Antibody Fv mutations against UPF0223 protein SpyM50840

The most distinctive residue of this site is a glutamate near the start of a helix, which both chains of the starting antibody reach at once. It belongs to the target, UPF0223 protein SpyM50840 from Streptococcus pyogenes serotype M5. All structures and binding changes here are computed, and none has been checked by experiment.

Target sequence: MSGNYYYPLDLSWSTEEISSVLHFLNKVELAYEKKVDAKQLLDSYKTYKTIVKSKAQEKQIDRDFQKVSGYSTYQVVKKAKAIEKGFFSLGN

Starting Fv: VH: QVQLVQSGAEVKKPGASVKVSCKAFGYSDDDYSIHWVRQAPGQGLEWVGWIVFDVRYQNYAQKFQGRVTMTRDTSISTAYMELSRLRSDDTAVYYCARPNNLLPSDYIWGQGTMVTVSS VL: DIQMTQSPSSVSASVGDRVTIACRASESVSNYLNWYQQRPGKAPQLLIYAASNLASGVPSRFSGSGSGTDFTLTINSLQPEDFATYYCQQKSRMSVTFGGGTKLEIK

A model of the two together, with the target as the first chain:
Amino acid sequence: MSGNYYYPLDLSWSTEEISSVLHFLNKVELAYEKKVDAKQLLDSYKTYKTIVKSKAQEKQIDRDFQKVSGYSTYQVVKKAKAIEKGFFSLGN
Amino acid sequence: QVQLVQSGAEVKKPGASVKVSCKAFGYSDDDYSIHWVRQAPGQGLEWVGWIVFDVRYQNYAQKFQGRVTMTRDTSISTAYMELSRLRSDDTAVYYCARPNNLLPSDYIWGQGTMVTVSS
Amino acid sequence: DIQMTQSPSSVSASVGDRVTIACRASESVSNYLNWYQQRPGKAPQLLIYAASNLASGVPSRFSGSGSGTDFTLTINSLQPEDFATYYCQQKSRMSVTFGGGTKLEIK
Repeated sequence: MSGNYYYPLDLSWSTEEISSVLHFLNKVELAYEKKVDAKQLLDSYKTYKTIVKSKAQEKQIDRDFQKVSGYSTYQVVKKAKAIEKGFFSLGN
Repeated sequence: QVQLVQSGAEVKKPGASVKVSCKAFGYSDDDYSIHWVRQAPGQGLEWVGWIVFDVRYQNYAQKFQGRVTMTRDTSISTAYMELSRLRSDDTAVYYCARPNNLLPSDYIWGQGTMVTVSS
Repeated sequence: DIQMTQSPSSVSASVGDRVTIACRASESVSNYLNWYQQRPGKAPQLLIYAASNLASGVPSRFSGSGSGTDFTLTINSLQPEDFATYYCQQKSRMSVTFGGGTKLEIK
């Protein structure tokens, strides 16, 4: 794994599903660390939801990711839905 | 409409390193993972490894652990594979490949880069 | 790493024949198994994904079956354009492995 933390991955996912989940989580990281395009984030979230289908699993991943990263997937998606287009940052 | 263009053929001596580039052309932020696959002359396909964004996550086939490094420079839409301590049996065509946005199992392939390792 | 054993390594057949190619994984890969066709000098092309789904534009004479560890590609009524090398590929648990390939030659 890379340097700072482990991503909350499900071992039953295919390699492509893992790639798609990591892509979405990376967009969430960009929202806090730099900036992210709202449409690109929402497109990645759409794919993520085809893999993480239940709200219970989504909430568990959000908690686990926030525990290791400090970042909330829920807050980033909420912000992206509010603006729909353009770049945004949640910053420090 | 994404197209992958790889760097040109390389001739290397045993013990050297090679770094192959793979530049993406076309409008896609969805190029979030890159696979590298090689094929020695007359031989089968062999997965080398993959990377998901700037060294945050990569996995290499066990055969290449310790000799391969995969990186990406997103500012120029370019992925790299570096293979060190080359031997003659590393002679192969090296392909980069990315998931197709419409069907992620249907990769978009680069044209291949021939790497020849000879004394 | 998950090992993929593909058999036979080559097969000689005539136009109109039915050919079956087998692929076995060293551990379960669920249905995360693809089949590729490769002609000389070309990049591989996807035939079958998720064990049994035909890729776009692939003729219905191709079919895939299996799950877990044992998979089969079947080509019914071979055509001249089908003489190529075929590879299975697993994609599970953050890895990819190709089978050794099956060269399909005209008899």

Binder residues are prefixed HC or LC for the heavy or light chain, and unprefixed residues are the target's. Numbering is sequential along each chain, with no antibody scheme.

That glutamate, E16, initially forms a salt bridge with LC K91, hydrogen-bonds to HC Y107 and rests against HC P104. The light chain also covers T15 and the preceding loop, while CDR-H2 lies further along the helix. Each variant is made from the baseline, the best design so far, and compared with it.

Predicted status of LC S95Q: affinity diminished versus the baseline. This CDR-L3 serine only grazes T15, and the glutamine variant cannot be placed reliably on the target. There may be too little room for a longer side chain, and the serine stays.

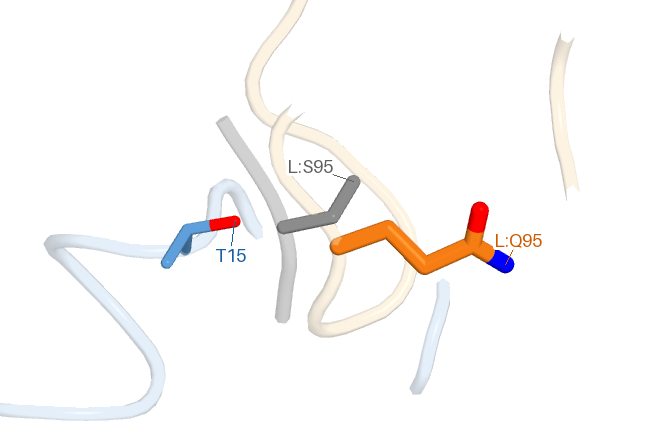
LC S95Q beside target T15, with the old side chain gray, the new one orange and the target in blue. These views use one predicted model apiece and draw its polar contacts as dashes; only those that persist from model to model count as bonds in the text.

The binder carrying LC S92T is predicted to roughly match the baseline. This serine, also in CDR-L3, makes only marginal contact with T15. An extra methyl group seems tolerable, though the variant's pose is uncertain, and the mutation is not kept.

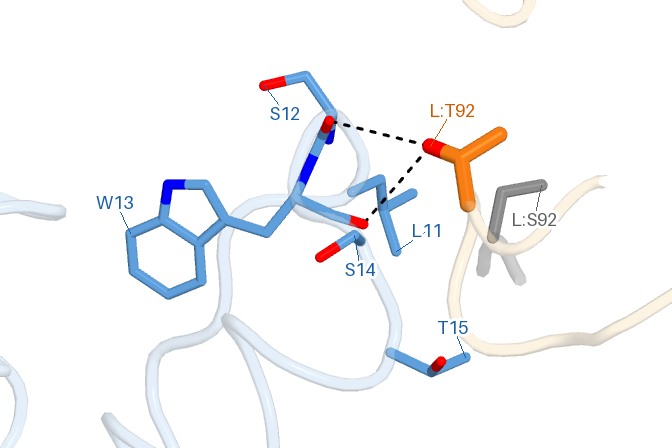
LC S92T with target residues L11 through T15.

Model output for HC F53H: essentially unaltered binding. The CDR-H2 phenylalanine lies against H23 and N26, whereas histidine just brushes L22. Elsewhere, LC M94 picks up L11. Either the phenyl ring contributes little or the new contact offsets its loss, and the baseline is unchanged.

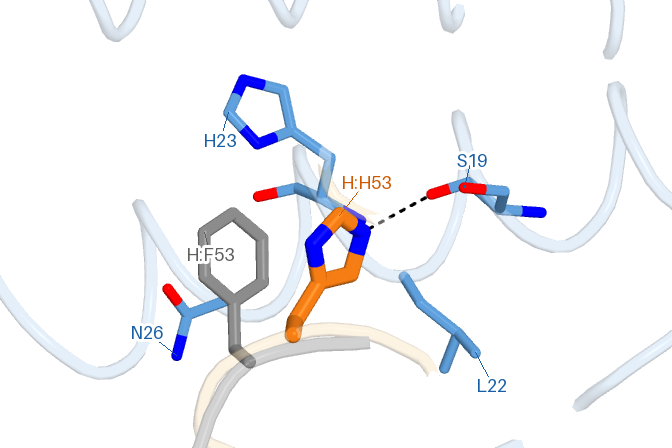
HC F53H with target S19, L22, H23 and N26.

For HC Y57L, predicted affinity improves, and this variant becomes the baseline. The CDR-H2 tyrosine sits against L22, which leucine hardly reaches. The gains appear elsewhere: HC D29 hydrogen-bonds to H23, HC H35 does so to E16, and HC V52 meets S19. Removing the bulky ring may let the heavy chain settle better along the helix.

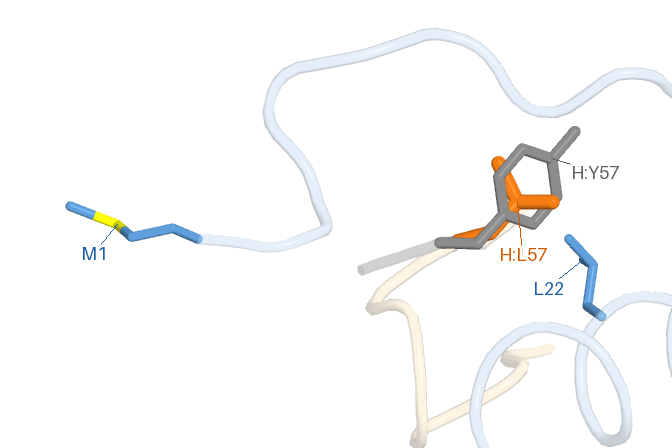
HC Y57L with target M1 and L22.

With HC D54S, the binder is expected to underperform the baseline. The CDR-H2 aspartate hydrogen-bonds to H23 and leans on N26, and serine keeps only the N26 contact. The longer, charged carboxylate is probably the better partner for that histidine, so it stays.

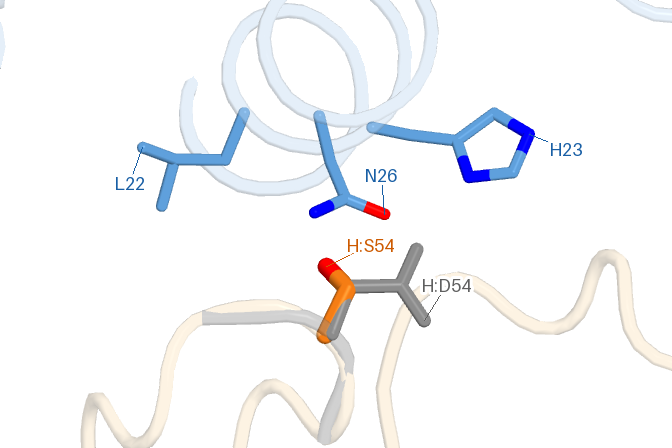
HC D54S with target L22, H23 and N26.

The model's result for LC K91N is improved binding, and the mutation is carried forward. Asparagine keeps this CDR-L3 position's backbone-to-backbone hydrogen bond with T15 and adds further backbone bonding there. It also trades the lysine's packing and salt bridge with E16 for a hydrogen bond, while HC P104 regains contact with E16. A compact amide apparently fits well enough to outweigh the lost charge pair.

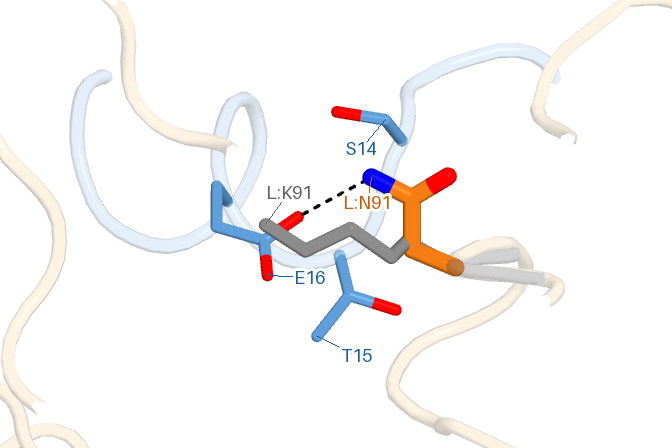
LC K91N with target S14, T15 and E16.

Predicted status of LC M94S: affinity greatly diminished versus the baseline. The CDR-L3 methionine rests on I18 and makes a backbone hydrogen bond to T15, while the serine variant has no dependable pose. Serine could in principle make the same backbone bond, so lost hydrophobic contact is the likelier cause.

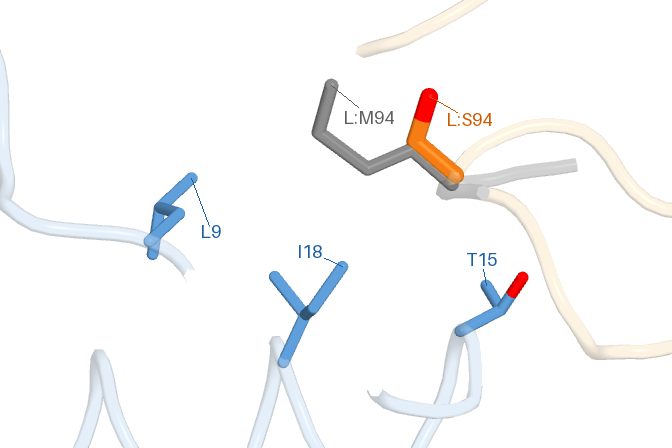
LC M94S laid onto the earlier design's pose, with target L9, T15 and I18.

The binder carrying HC W50Y/LC N91E is predicted to fall far short of the baseline. The CDR-H2 tryptophan covers T15 and S19, and the asparagine bonds to T15 and E16. No trustworthy pose emerges for the pair. A glutamate beside E16 could be repelled, but that effect cannot be separated from shrinking the aromatic ring.

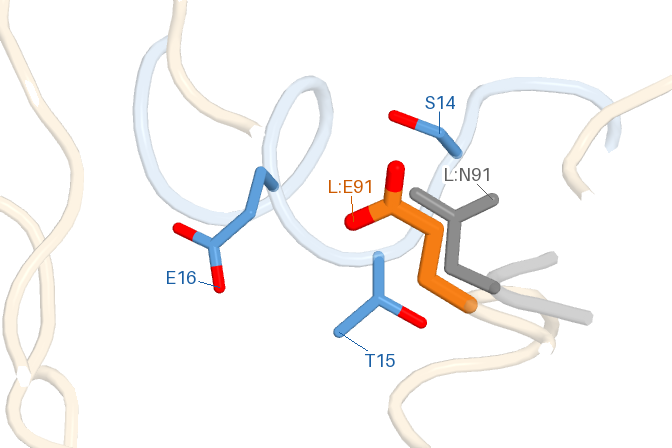
LC N91E with target S14, T15 and E16.

Model output for HC V52I/LC Y32E: severely impaired binding. The CDR-H2 valine touches S19 and L22. The CDR-L1 tyrosine lies across S12, W13 and S14, hydrogen-bonding to the S12 backbone and to E17. The variant's placement is unresolved, so crowding at the helix, lost ring packing and repulsion from E17 all remain possible.

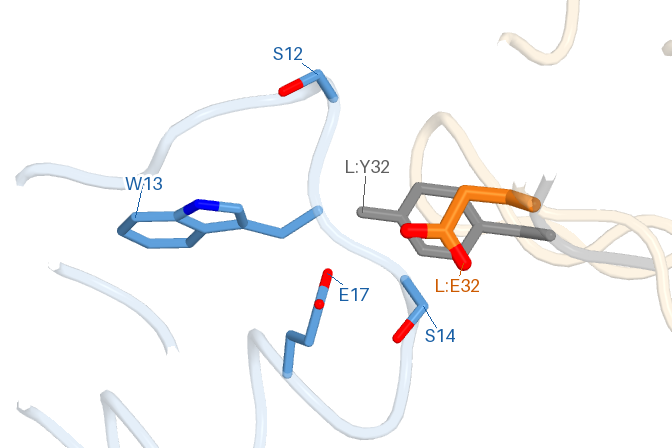
LC Y32E with target S12, W13, S14 and E17.

For LC S92D/LC V96N, predicted affinity drops far below the baseline. In CDR-L3, the serine's backbone hydrogen-bonds to T15 and the valine sits at the edge of E16. The double mutant has no reliable pose from which to read new contacts. It adds a negative charge near an acidic stretch of the target and makes a hydrophobic position polar, and either change could be responsible.

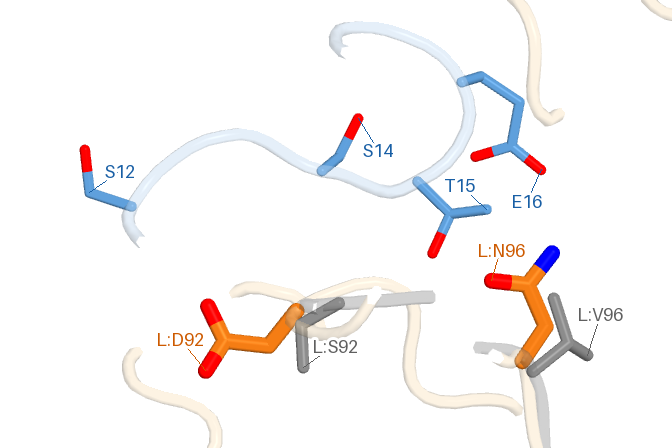
LC S92D/LC V96N laid onto the earlier design's pose, with target S12, S14, T15 and E16.

With HC S105T/LC Y32H, the binder is predicted to outperform the baseline by a wide margin, and both mutations are carried forward. Histidine keeps the bond to the S12 backbone and the packing against W13 and S14, but gives up the E17 bond and the S12 packing. In CDR-H3, threonine just reaches E16, where serine has no consistent target contact. These modest changes don't explain so large a gain, and neither mutation can take the credit alone.

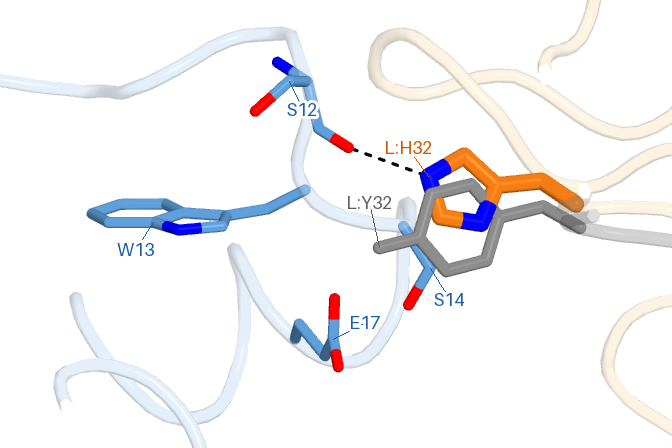
LC Y32H with target S12, W13, S14 and E17.

Model output for LC N91Y/LC S92R: strongly impaired binding. In the baseline, the asparagine bonds to T15 through its backbone and to E16 through its side chain, while the neighbouring serine only skims T15. The variant cannot be positioned with confidence. Two large side chains may overcrowd the spot where CDR-L3 meets the start of the helix, though the pair does not show how much each costs.

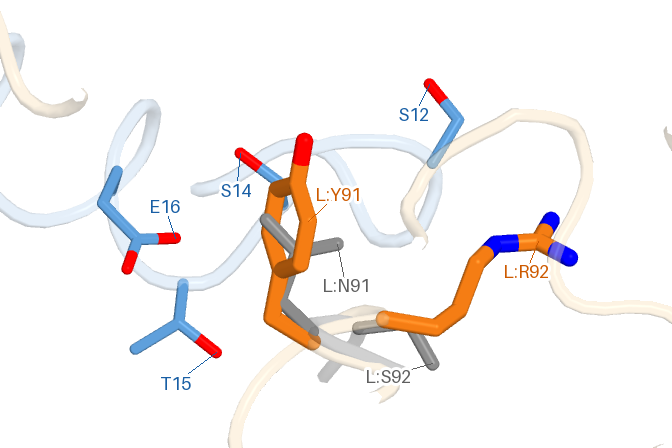
LC N91Y/LC S92R with target S12, S14, T15 and E16.

Predicted status of LC N91Y alone: affinity diminished versus the baseline. Tyrosine keeps the backbone-to-backbone bond with T15 and leans on S14, but loses the additional T15 bond and the bond to E16. Nearby, HC W50 gains I18, and LC R93 gains L11 and a backbone bond with W13. Against that, HC P99 leaves E16, LC H32 leaves W13, and LC M94 loses its bond to T15. The ring seems to fit only by rearranging its surroundings. The penalty is smaller than for the preceding pair, suggesting that the arginine adds a cost there.

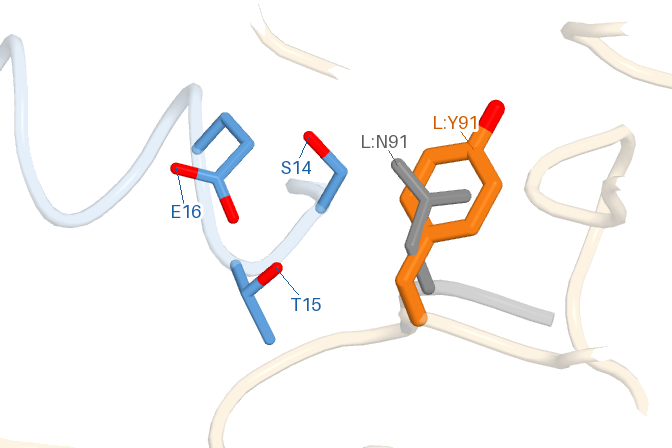
LC N91Y with target S14, T15 and E16.

The binder carrying LC N91F is expected to underperform the baseline by a large margin. Phenylalanine keeps both kinds of backbone bond to T15 and touches S14, but its ring cannot hydrogen-bond to E16. HC P99 also loses E16, and LC H32 loses its bond to the S12 backbone. Holding T15 is apparently not enough without a polar partner for the glutamate. The contacts leave it unclear why phenylalanine fares worse than tyrosine.

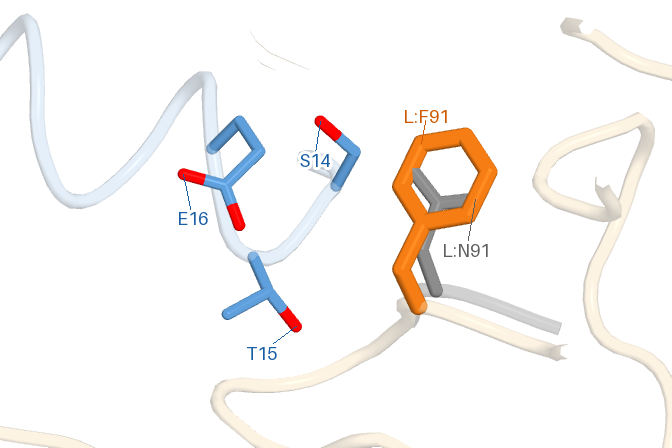
LC N91F with target S14, T15 and E16.

The model's result for HC D29F is greatly impaired binding. This CDR-H1 aspartate hydrogen-bonds to H23 through both backbone and side chain, forms a salt bridge with K27 and rests against Q40. Phenylalanine makes no lasting contact with the target. HC D31 takes over the salt bridge to K27, but HC Y32 loses its packing against S19 and S20 and its hydrogen bond to S20. The aspartate probably helps hold the whole loop against the helix, which a substitute charge pair does not achieve.

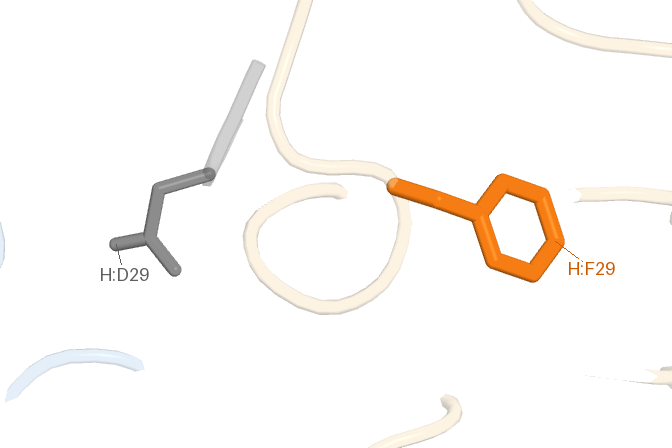
HC D29F with the old binder laid onto the new pose and no target residue near enough to be drawn.

For LC N91D, computed affinity is sharply diminished versus the baseline. Aspartate keeps the backbone-to-backbone bond with T15 and lies against that residue, but loses the additional T15 bond and now hydrogen-bonds to the backbone of E16. HC N101 gains a backbone bond to T47 and HC T105 settles against E16, while HC Y32 loses S20 and HC D54 loses its bond to H23. Aspartate is nearly the same size as asparagine, so bulk is an unlikely cause. More plausibly, it puts a like charge beside E16 where the amide offers a hydrogen-bond donor.

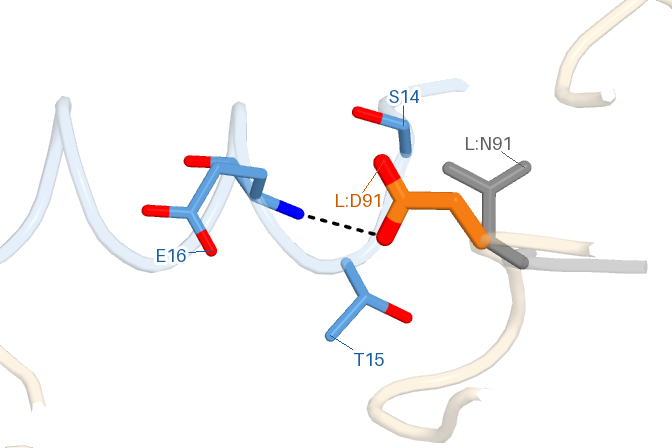
LC N91D with target S14, T15 and E16.

With HC S33L, the binder is predicted to bind far more weakly than the baseline. The CDR-H1 serine makes only glancing contact with S19, whereas leucine presses against both T15 and S19. Its neighbours lose out, however: HC Y32 gives up its packing and hydrogen bond at S20, and HC W50 its hydrogen bond to S19. The larger side chain may act as a wedge, gaining contact for itself while displacing better interactions.

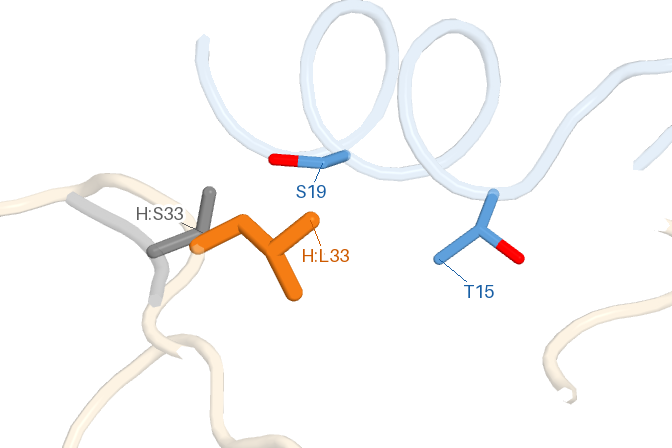
HC S33L with target T15 and S19.

Model output for LC N91Y/LC M94L: severely impaired binding. Tyrosine again touches S14 and keeps the backbone-to-backbone bond with T15, while losing the other T15 bond and the bond to E16. Leucine preserves the methionine's contact with I18 but not its backbone bond to T15. LC R93 gains L11 and backbone bonds with W13 and T15, yet HC W50 loses its bond to S19, HC P99 leaves E16 and LC H32 leaves W13. The pair fares worse than the tyrosine alone, hinting that branched leucine is a poor substitute for flexible methionine in this setting.

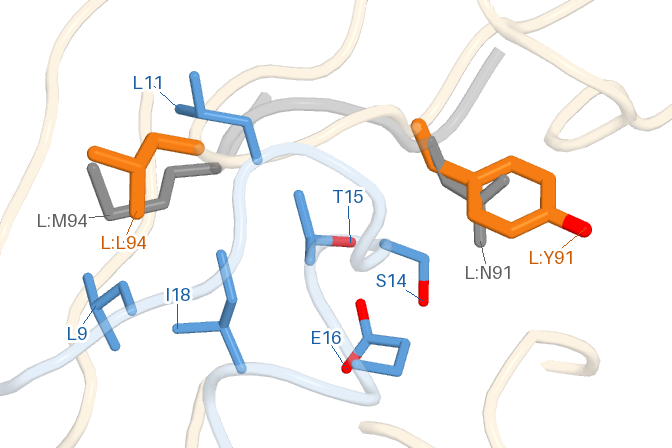
LC N91Y/LC M94L with target L9, L11, S14, T15, E16 and I18.

The best design overall carries HC Y57L/HC S105T/LC Y32H/LC K91N. It is predicted to bind far better than the starting Fv, and its interface is modelled with confidence.

Final Fv: VH: QVQLVQSGAEVKKPGASVKVSCKAFGYSDDDYSIHWVRQAPGQGLEWVGWIVFDVRLQNYAQKFQGRVTMTRDTSISTAYMELSRLRSDDTAVYYCARPNNLLPTDYIWGQGTMVTVSS VL: DIQMTQSPSSVSASVGDRVTIACRASESVSNHLNWYQQRPGKAPQLLIYAASNLASGVPSRFSGSGSGTDFTLTINSLQPEDFATYYCQQNSRMSVTFGGGTKLEIK

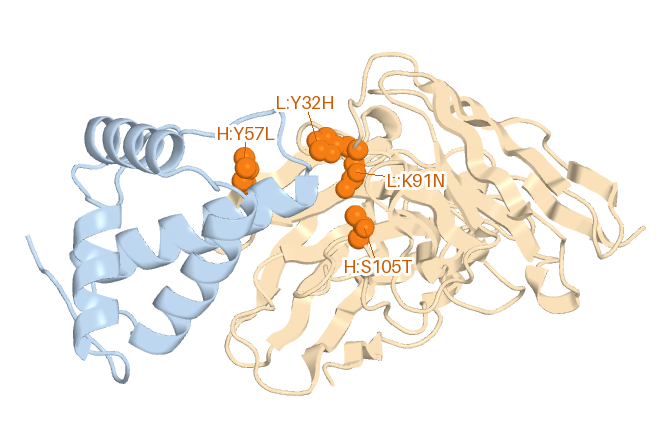
The whole final complex, with the target pale blue, the binder pale orange and the side chains that differ from the start as orange spheres.

The predictions favor a binder that surrounds E16 with hydrogen-bond donors and grips T15 with the CDR-L3 backbone. LC N91, HC H35 and HC Y107 bond to the glutamate, with HC P99 and HC P104 packed around it, while the backbones of LC N91, LC M94 and LC S95 hold T15. At LC position 91, a small neutral amide does best, ahead of lysine, and both acids and aromatic rings are best avoided. LC position 94 appears to need a hydrophobic side chain against I18, preferably methionine. At LC position 32, the favored designs have a ring that covers W13 and S14 and can bond to the S12 backbone, with histidine doing best in combination with HC T105.

Further along the helix, the predictions favor keeping the aspartates HC D29, facing H23 and K27, and HC D54, facing H23 and N26. HC Y32 and HC W50 supply aromatic packing and hydrogen bonds around S19 and S20, and HC V52 and HC V55 provide compact hydrophobic contact with L22. Leucine is preferred to tyrosine at HC position 57, and HC position 33 and LC position 95 are best left small. In these models, the changes to avoid are negative charge beside E16, removal of the aspartates facing H23, and added bulk that costs neighbouring residues their hydrogen bonds.